# Side chains at the interface of a TraW minibinder

The surface this binder covers on TraW, a conjugal transfer pilus assembly protein from Alphaproteobacteria, consists mostly of helices and loops, with hydrophobic patches lying beside charged side chains. The binder has 66 residues and three helices.

Target sequence: MKRGVLLALLAPFAIGAGTPLSPIRAGVDHGQMGQTWPVIEPDLLAVIKTRLDAAQASGKLDALNRQFADKVKQRVMQPVPVAGIAAATEVRSWEFDPAIVVENDVRDHRGNLIAVAGQRVNPLALSGLSKKLVFINGNDSAELAWAMQRGGEEAAKIIFVDGSPFTQMQTHRRRFYFDQDGRLTTHFGIRHTPAVVERKGDLLLVTEHVIRRKGQPT

Starting binder sequence: SDEEAIKAIETALEQALKGEPGADDKLFAAARLLKEEAPDSPEVQKAADEAKEEFWKREGPKLIIQ

In silico complex, binder last:
Amino acid sequence: MKRGVLLALLAPFAIGAGTPLSPIRAGVDHGQMGQTWPVIEPDLLAVIKTRLDAAQASGKLDALNRQFADKVKQRVMQPVPVAGIAAATEVRSWEFDPAIVVENDVRDHRGNLIAVAGQRVNPLALSGLSKKLVFINGNDSAELAWAMQRGGEEAAKIIFVDGSPFTQMQTHRRRFYFDQDGRLTTHFGIRHTPAVVERKGDLLLVTEHVIRRKGQPT
Amino acid sequence: SDEEAIKAIETALEQALKGEPGADDKLFAAARLLKEEAPDSPEVQKAADEAKEEFWKREGPKLIIQ
Repeated sequence: MKRGVLLALLAPFAIGAGTPLSPIRAGVDHGQMGQTWPVIEPDLLAVIKTRLDAAQASGKLDALNRQFADKVKQRVMQPVPVAGIAAATEVRSWEFDPAIVVENDVRDHRGNLIAVAGQRVNPLALSGLSKKLVFINGNDSAELAWAMQRGGEEAAKIIFVDGSPFTQMQTHRRRFYFDQDGRLTTHFGIRHTPAVVERKGDLLLVTEHVIRRKGQPT
Repeated sequence: SDEEAIKAIETALEQALKGEPGADDKLFAAARLLKEEAPDSPEVQKAADEAKEEFWKREGPKLIIQ
């Protein structure tokens, strides 16, 4: 990837700063003066031709993107399982400090310092957590049933470490998510399912739960 | 081509940063697919890894909080 494009994605704070202006309304000169603008230069025709060629090339690129998008859709339907996660055999619970230490000075689009490298920032102070995060093996029907009992979509976000969220959404008519590359479970130190992350003051409480399965003693 | 692959992952990152439903899943699936299809391209490998890392830096805390 070219570094310039990635930096542009990191720094688009100017979006919406410029207002599209309608510089001229009706009421321009009557055009009665015979002395007006020069005739349109041939360069305008070349620009029009270049835009038409770019649109045609973009159409080809869109067709290739469609083929790629179909492959991506298939991969979304069957996510790669998160490695190193097993069903819990004992309850574990710990507090997790969600504060992060920024690695570099953070500046706004005007260059003002927002955070200094090494500064500790707690994301819960900025937004809060309104929902539980519930991590499960989506191929385990006991874990799925347990997770759905934690609350509706407004109370719990159910996140798979294995299985297909899309398949289960169709069956249960509820949004499910996937922990891509194990980013969330690694972040929280979760190694067993089902697991719940919920707010506890300025901290998070993480709990790995043992659930009853068919045939297990009470 | 590598340029097409890099444009595709940059587009997927833009969609994911806008918060479109399912766009984050598409970003991660696209990144894995591109790395599989271009194993000998360090530019594609780097672009895919950087796009996932950038999304995580920008949106990861939001996924935890909201």

All structures here are computer models, and every effect on binding is predicted from them rather than measured. Each candidate is made from the current lead, meaning the best design so far, and compared with it. Substitutions always belong to the binder.

## Helix 2 and the target's F68

Binder L34, in helix 2, rests against the ring of target F68. Is complex formation favoured or disfavoured by L34A?

Disfavoured, according to the prediction, so the starting design remains the lead. The candidate cannot be placed on TraW with confidence. Alanine has only a methyl side chain, which probably falls short of the aromatic surface that leucine covers.

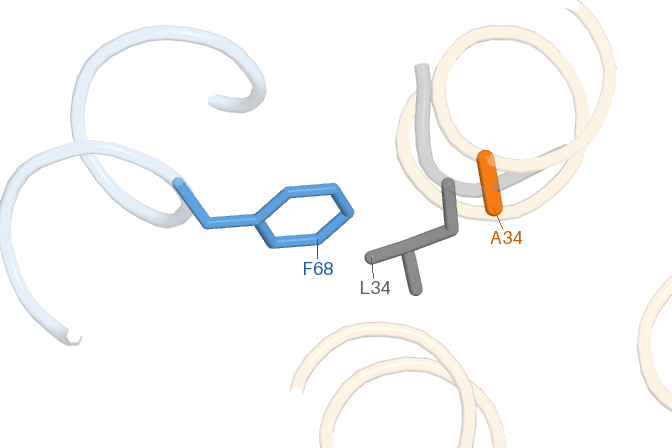
L34A beside target F68, with the old side chain in gray, the new one in orange and the target in blue. Only one of the repeated predictions is pictured each time, with dashes for its possible hydrogen bonds; some don't hold up in repeat predictions, and the text doesn't count them.

## Helix 3 and the binder's tail

Binder A47, in helix 3, has no consistent contact with TraW. Is binding gained or reduced with A47M?

Predicted binding is reduced, and alanine stays. No reliable bound arrangement emerges, so contacts cannot explain the loss. One possibility is that the longer methionine crowds its surroundings.

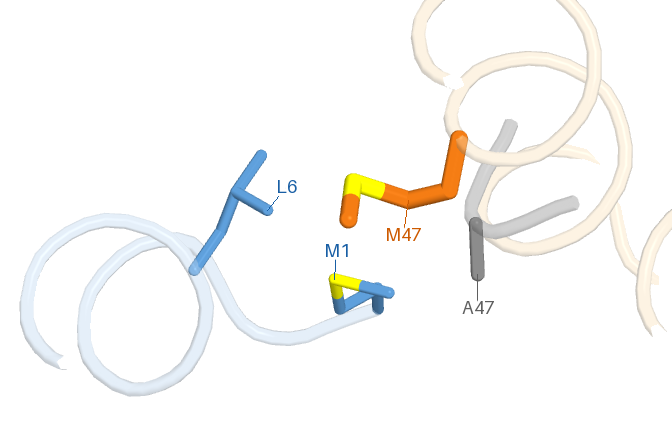
A47M overlaid on the earlier design's pose, near target M1 and L6.

The binder ends in a loop at Q66, which only grazes target S127, G128, L129 and K157. Is Q66N something you would regret ordering?

Not really; predicted binding is about the same, and the lead keeps glutamine. Asparagine brushes only target K157, while the binder shifts and its K57 forms a salt bridge with target E103. An amide so lightly engaged seems to contribute little at either length.

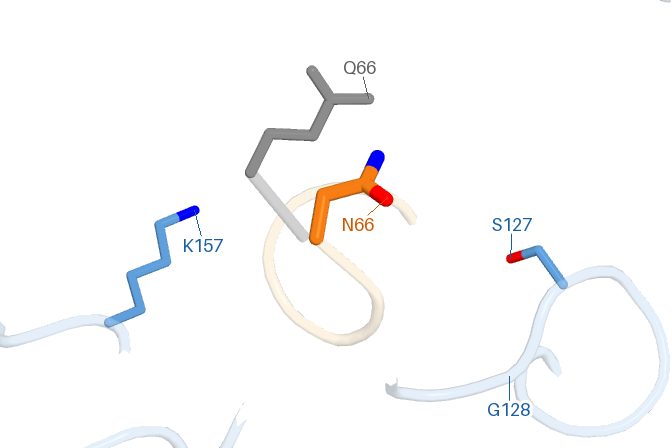
Q66N with target S127, G128 and K157.

## Helices 1 and 2

Binder E10, in helix 1, has no regular partner on the target, whereas F28, in helix 2, lies against target Q180 and D181. Does E10V+F28N compromise binding?

Yes, modelled binding is compromised, and neither substitution is kept. The candidate's position on TraW is uncertain. Asparagine lacks the broad packing face of phenylalanine, and valine suits a helix less well than glutamate, so either change could be responsible.

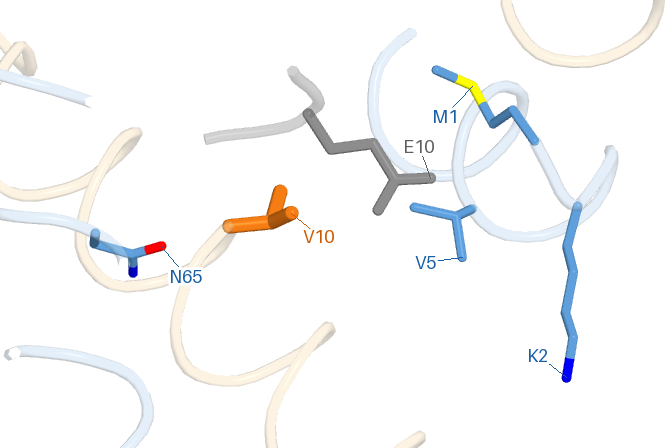
E10V overlaid on the earlier design's pose, near target M1, K2, V5 and N65.

The current lead still has L34 against target F68. Does L34V favour or disfavour the complex?

It is predicted to disfavour it, and leucine stays. As with alanine, there is no dependable pose. Valine is hydrophobic but shorter than leucine, so the two results suggest that this position needs reach as well as nonpolar character.

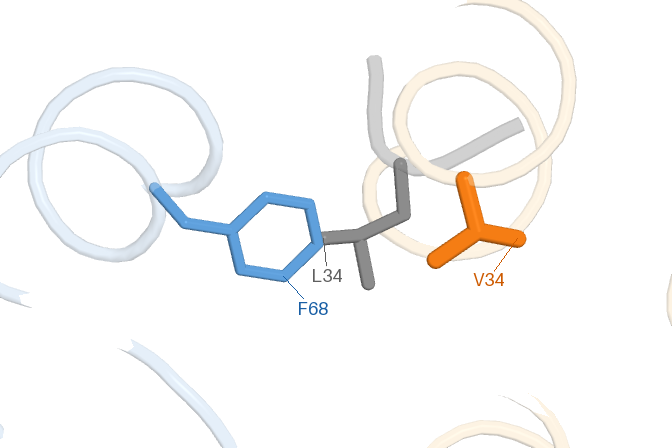
L34V beside target F68.

## Helices 2 and 3 across the target's surface

Binder K26, in helix 2, leans on target V72, and I65, at the end of helix 3, meets target P123. Is binding gained or reduced with K26I+I65Y?

Gained, by a large predicted margin, and this candidate becomes the current lead. In a shifted pose, binder I26 contacts target I48 and L52. Binder Y65 spreads over target P123, L124 and L129, and its backbone hydrogen-bonds to that of target S130.

Elsewhere, binder D25 meets target F166, and binder K62 and L63 gain backbone hydrogen bonds to target K157, although binder W56 leaves target H187. Broader hydrophobic packing and backbone bonding plausibly explain the gain, but neither substitution can be credited alone.

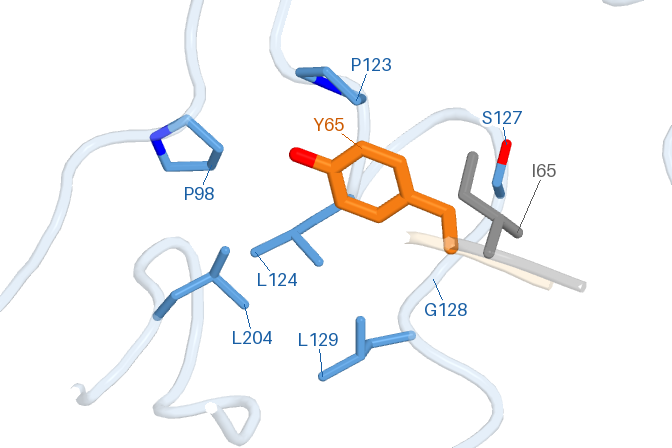
I65Y, with the old binder overlaid on the new pose, among target P98, P123, L124, L129 and L204.

Binder G60, in helix 3, makes no lasting contact with TraW. Would you regret ordering G60Y?

Probably; binding is computed to get worse, so glycine stays. The tyrosine lies against target L184 and H187 and hydrogen-bonds to the latter. However, the binder moves, and its Y65 loses both the packing with target L129 and the backbone bond to target S130. The new contacts appear to cost more than they bring.

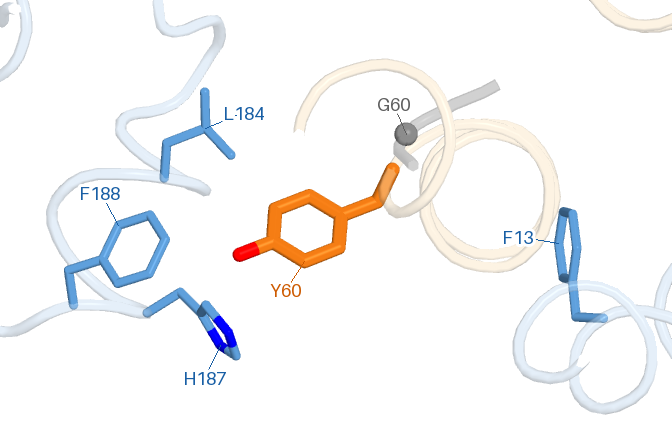
G60Y with target F13, L184, H187 and F188.

Also in helix 3, binder W56 covers target R183 and L184, while binder K62 makes its backbone hydrogen bond to target K157. Is binding compromised by W56D+K62I?

Yes, and severely in the prediction; the lead is unchanged. No trustworthy pose is found. Trading a large indole ring for a small charged group would be expected to remove hydrophobic packing, though the isoleucine may share the blame.

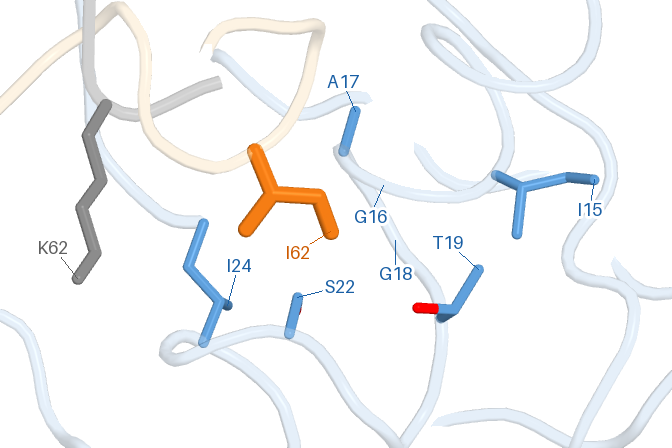
K62I overlaid on the earlier design's pose, near target I15, T19, S22 and I24.

Binder F28 still sits against target Q180 and D181, and P61, in helix 3, has no settled target contact. Is complex formation favoured or disfavoured by F28R+P61F?

Strongly disfavoured in the model, and both substitutions are dropped. Without a reliable placement, the cause stays open. Arginine might seem a natural partner for target D181, but it removes an aromatic ring, and replacing proline may reshape the end of helix 3.

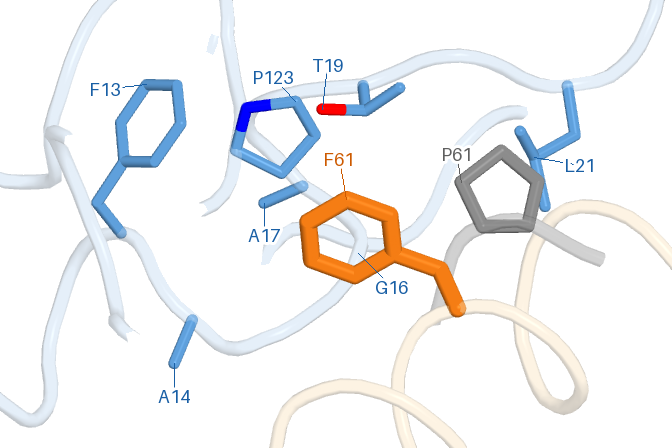
P61F among target F13, A14, T19, L21 and P123.

Binder K52, in helix 3, forms a salt bridge with target D181, and binder K62 retains its backbone bond to target K157. Does K52R+K62E increase or reduce binding?

It greatly reduces predicted binding, so both lysines stay. Arginine preserves the salt bridge and glutamate preserves the backbone bond, yet the pose shifts and binder Y65 loses its backbone bond to target S130. That bond also disappears with G60Y, suggesting that it marks a well-seated helix 3. The effects of the two substitutions cannot be separated.

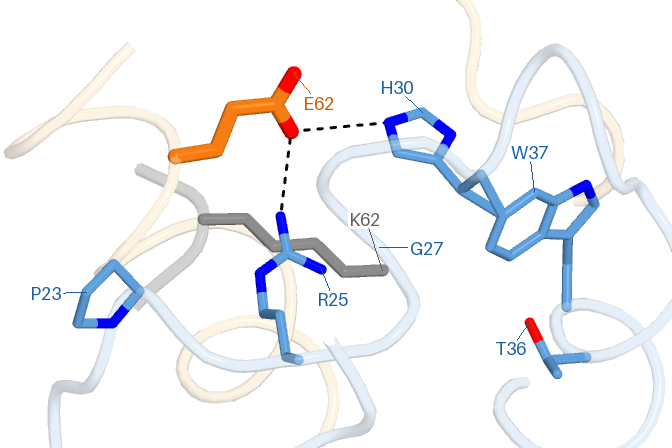
K62E near target P23, R25, H30, T36 and W37.

## The charged residues of helix 2

Binder E37 makes a salt bridge with target K71. Is E37M an order you would regret?

Not really; expected binding is about unchanged, and the lead keeps glutamate. With a shift in pose, methionine settles against target F68 instead. The hydrophobic contact seems roughly to compensate for the lost charge pair.

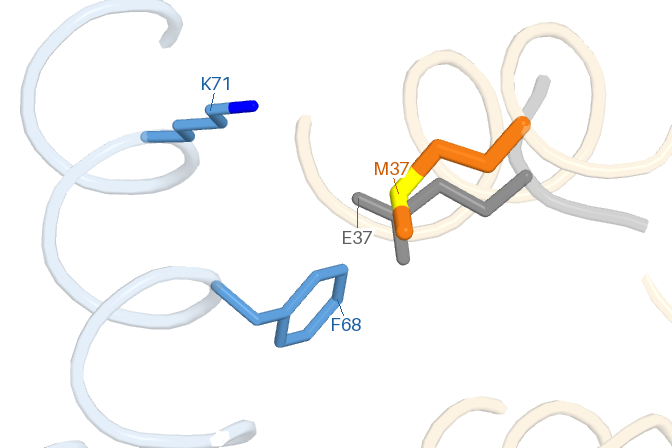
E37M with target F68 and K71.

Binder R32 touches target V80, hydrogen-bonds to target Q180 and forms a salt bridge with target D181. Does R32D compromise binding?

It doesn't; it strengthens predicted binding, and D32 joins I26 and Y65 in the current lead. The aspartate sits near target D181, a like charge. As the pose shifts, binder W56 regains target H187, but binder K62 loses its bond to target K157, and binder L63 leaves target Y177 and L184.

These contacts do not explain the improvement. A shorter side chain may let the binder settle differently, but nothing here shows that neighbouring negative charges are helpful in themselves.

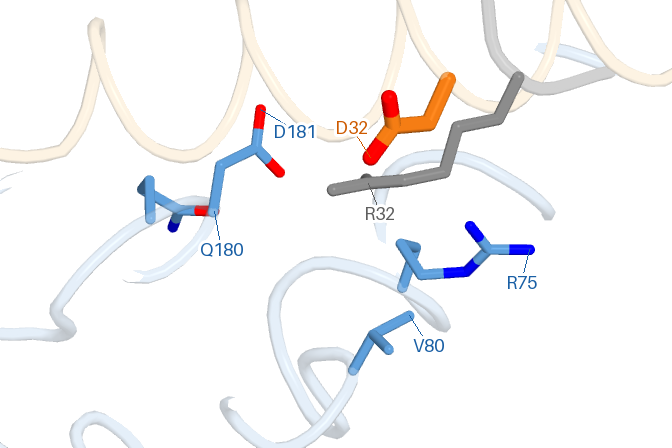
R32D with target R75, V80, Q180 and D181.

## The start of helix 2 and the tip of helix 3

Binder A23, in helix 2, has no persistent target contact. Binder Y65 covers target P123, L124 and L129 and has backbone hydrogen bonding with target S130. Is the complex favoured or disfavoured by A23L+Y65F?

Disfavoured, the model predicts, and the pair is not kept. The binder adopts a different pose, although its L23 finds no steady partner and its F65 keeps the same packing and the backbone-to-backbone bond. The contacts leave it unclear whether the added bulk, the missing hydroxyl or both are responsible.

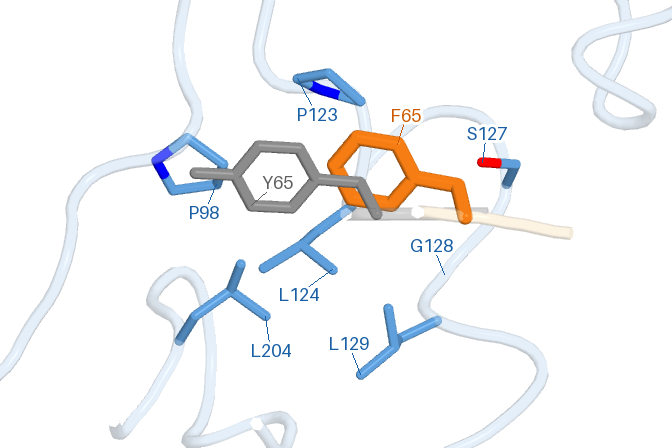
Y65F among target P98, P123, L124, L129 and L204.

Binder D24, early in helix 2, does not consistently reach TraW. Is binding gained or reduced with D24E?

Predicted binding is gained, and E24 is carried into the current lead. The pose adjusts, and the glutamate rests against target Q180. Because the charge is the same, the likely benefit is the reach of one extra methylene group, perhaps helped by glutamate's greater preference for helices.

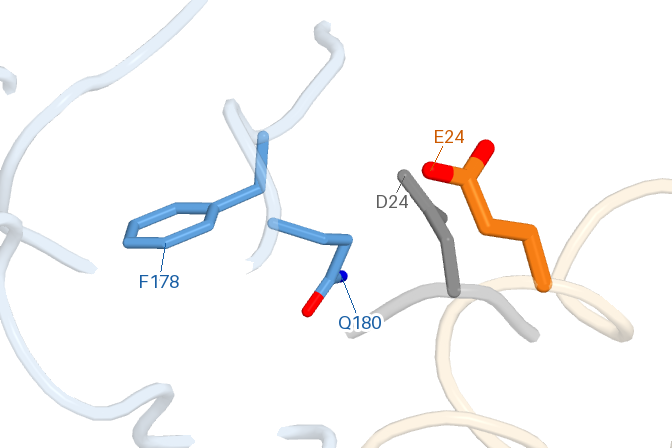
D24E with target F178 and Q180.

In this lead, binder Y65 still lies over target P123, L124 and L129, with its backbone bonded to target S130. Would you regret ordering Y65F on its own?

Not really; computed binding is about the same, and tyrosine stays. Phenylalanine keeps those contacts in a shifted pose and also touches target P98, so the hydroxyl appears dispensable. This points to A23L as the likelier liability in A23L+Y65F, although the lead has since acquired E24.

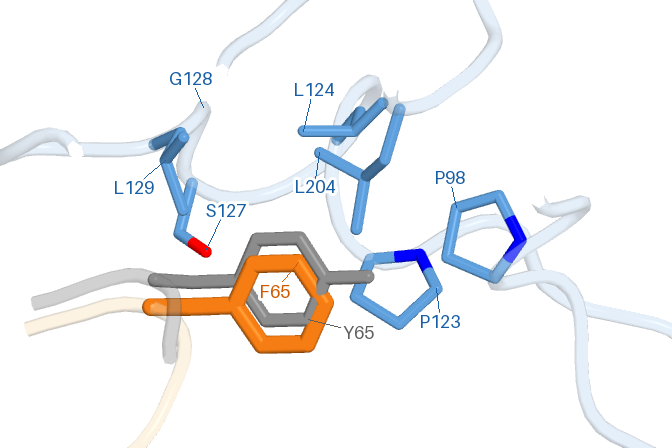
Y65F with target P98, P123, L124, S127, G128 and L129.

## Helix 1 and the middle of helix 2

Binder I6, in helix 1, has no stable contact with the target. Does I6H compromise binding?

Yes, binding is predicted to suffer, so isoleucine stays. Histidine finds no steady partner either, while a shift brings binder F28 against target R183 and binder L33 against target F68. These added contacts do not account for the loss. The more polar ring may disturb packing among the binder's own helices.

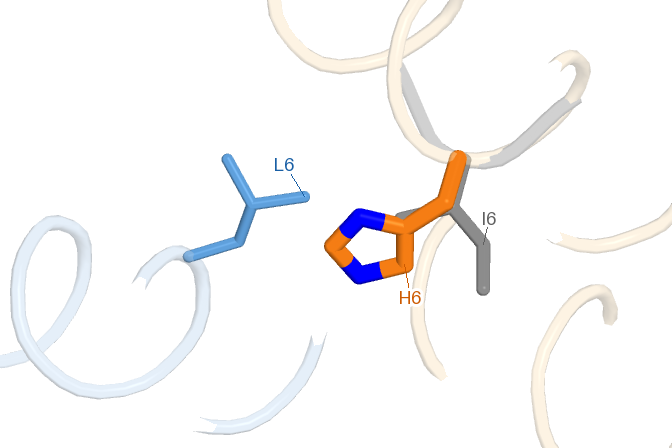
I6H, with the old binder overlaid on the new pose, near target L6.

Binder A29, in helix 2, nestles against target R75. Is complex formation favoured or disfavoured by A29D?

Disfavoured in the prediction, and alanine is retained. In a shifted pose, the aspartate touches target R75 and V76 and hydrogen-bonds to the latter's backbone, while binder L33 gains target F68. No salt bridge forms between the aspartate and the arginine, so the cost of stripping water from its charge may go unpaid.

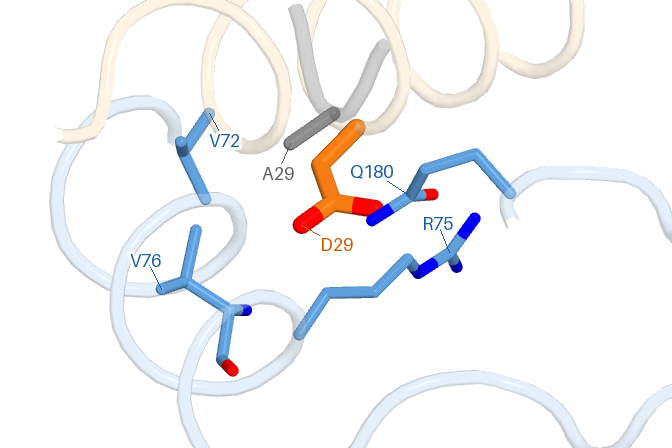
A29D with target V72, R75, V76 and Q180.

## The whole interface

The best design carries D24E+K26I+R32D+I65Y and is predicted to bind far better than the starting design, with a confidently modelled interface.

Final binder sequence: SDEEAIKAIETALEQALKGEPGAEDILFAAADLLKEEAPDSPEVQKAADEAKEEFWKREGPKLIYQ

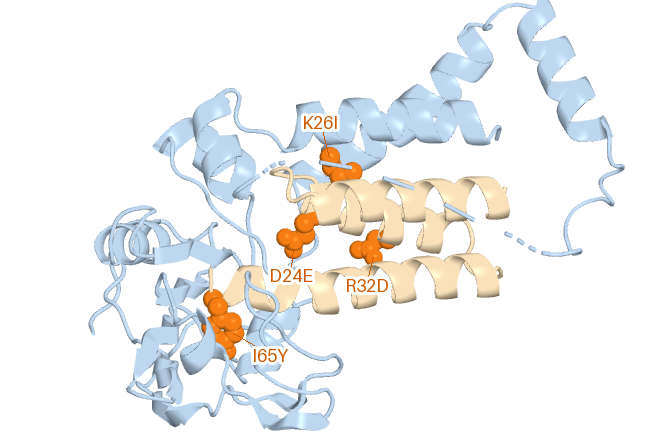
The whole final complex, with the target in pale blue, the binder in pale orange and the side chains that differ from the start as orange spheres.

Along binder helix 2, the predictions favour leucine at 34 to reach target F68, a small uncharged residue at 29 against target R75, and glutamate at 24 beside target Q180. Binder F28 supplies an aromatic face to target Q180 and D181, though it is replaced only in paired substitutions. Aspartate is preferred to arginine at 32 for unclear reasons, and 37 accepts glutamate or methionine. Binder I26 contacts target A14 in the final model, so its partner is uncertain, as is its individual contribution.

Along helix 3, they favour designs with tyrosine or phenylalanine at 65, covering target P123, L124 and L129 while the backbone bonds to target S130. Binder W56 and I64 provide bulky hydrophobic packing around target L184, and binder K62 and L63 both make backbone bonds to target K157 in the final model. Complementary charges accompany the packing on both helices: binder E36, E37, K52, E53 and K57 pair with target R75, K71, D181, R183 and E103, respectively.

The predictions argue against shortening binder L34, placing aspartate at 29, adding bulk at 47 or 60, or putting histidine at 6. They also caution against changes that pull binder residue 65 away from target S130, even when the substituted side chain makes attractive contacts of its own.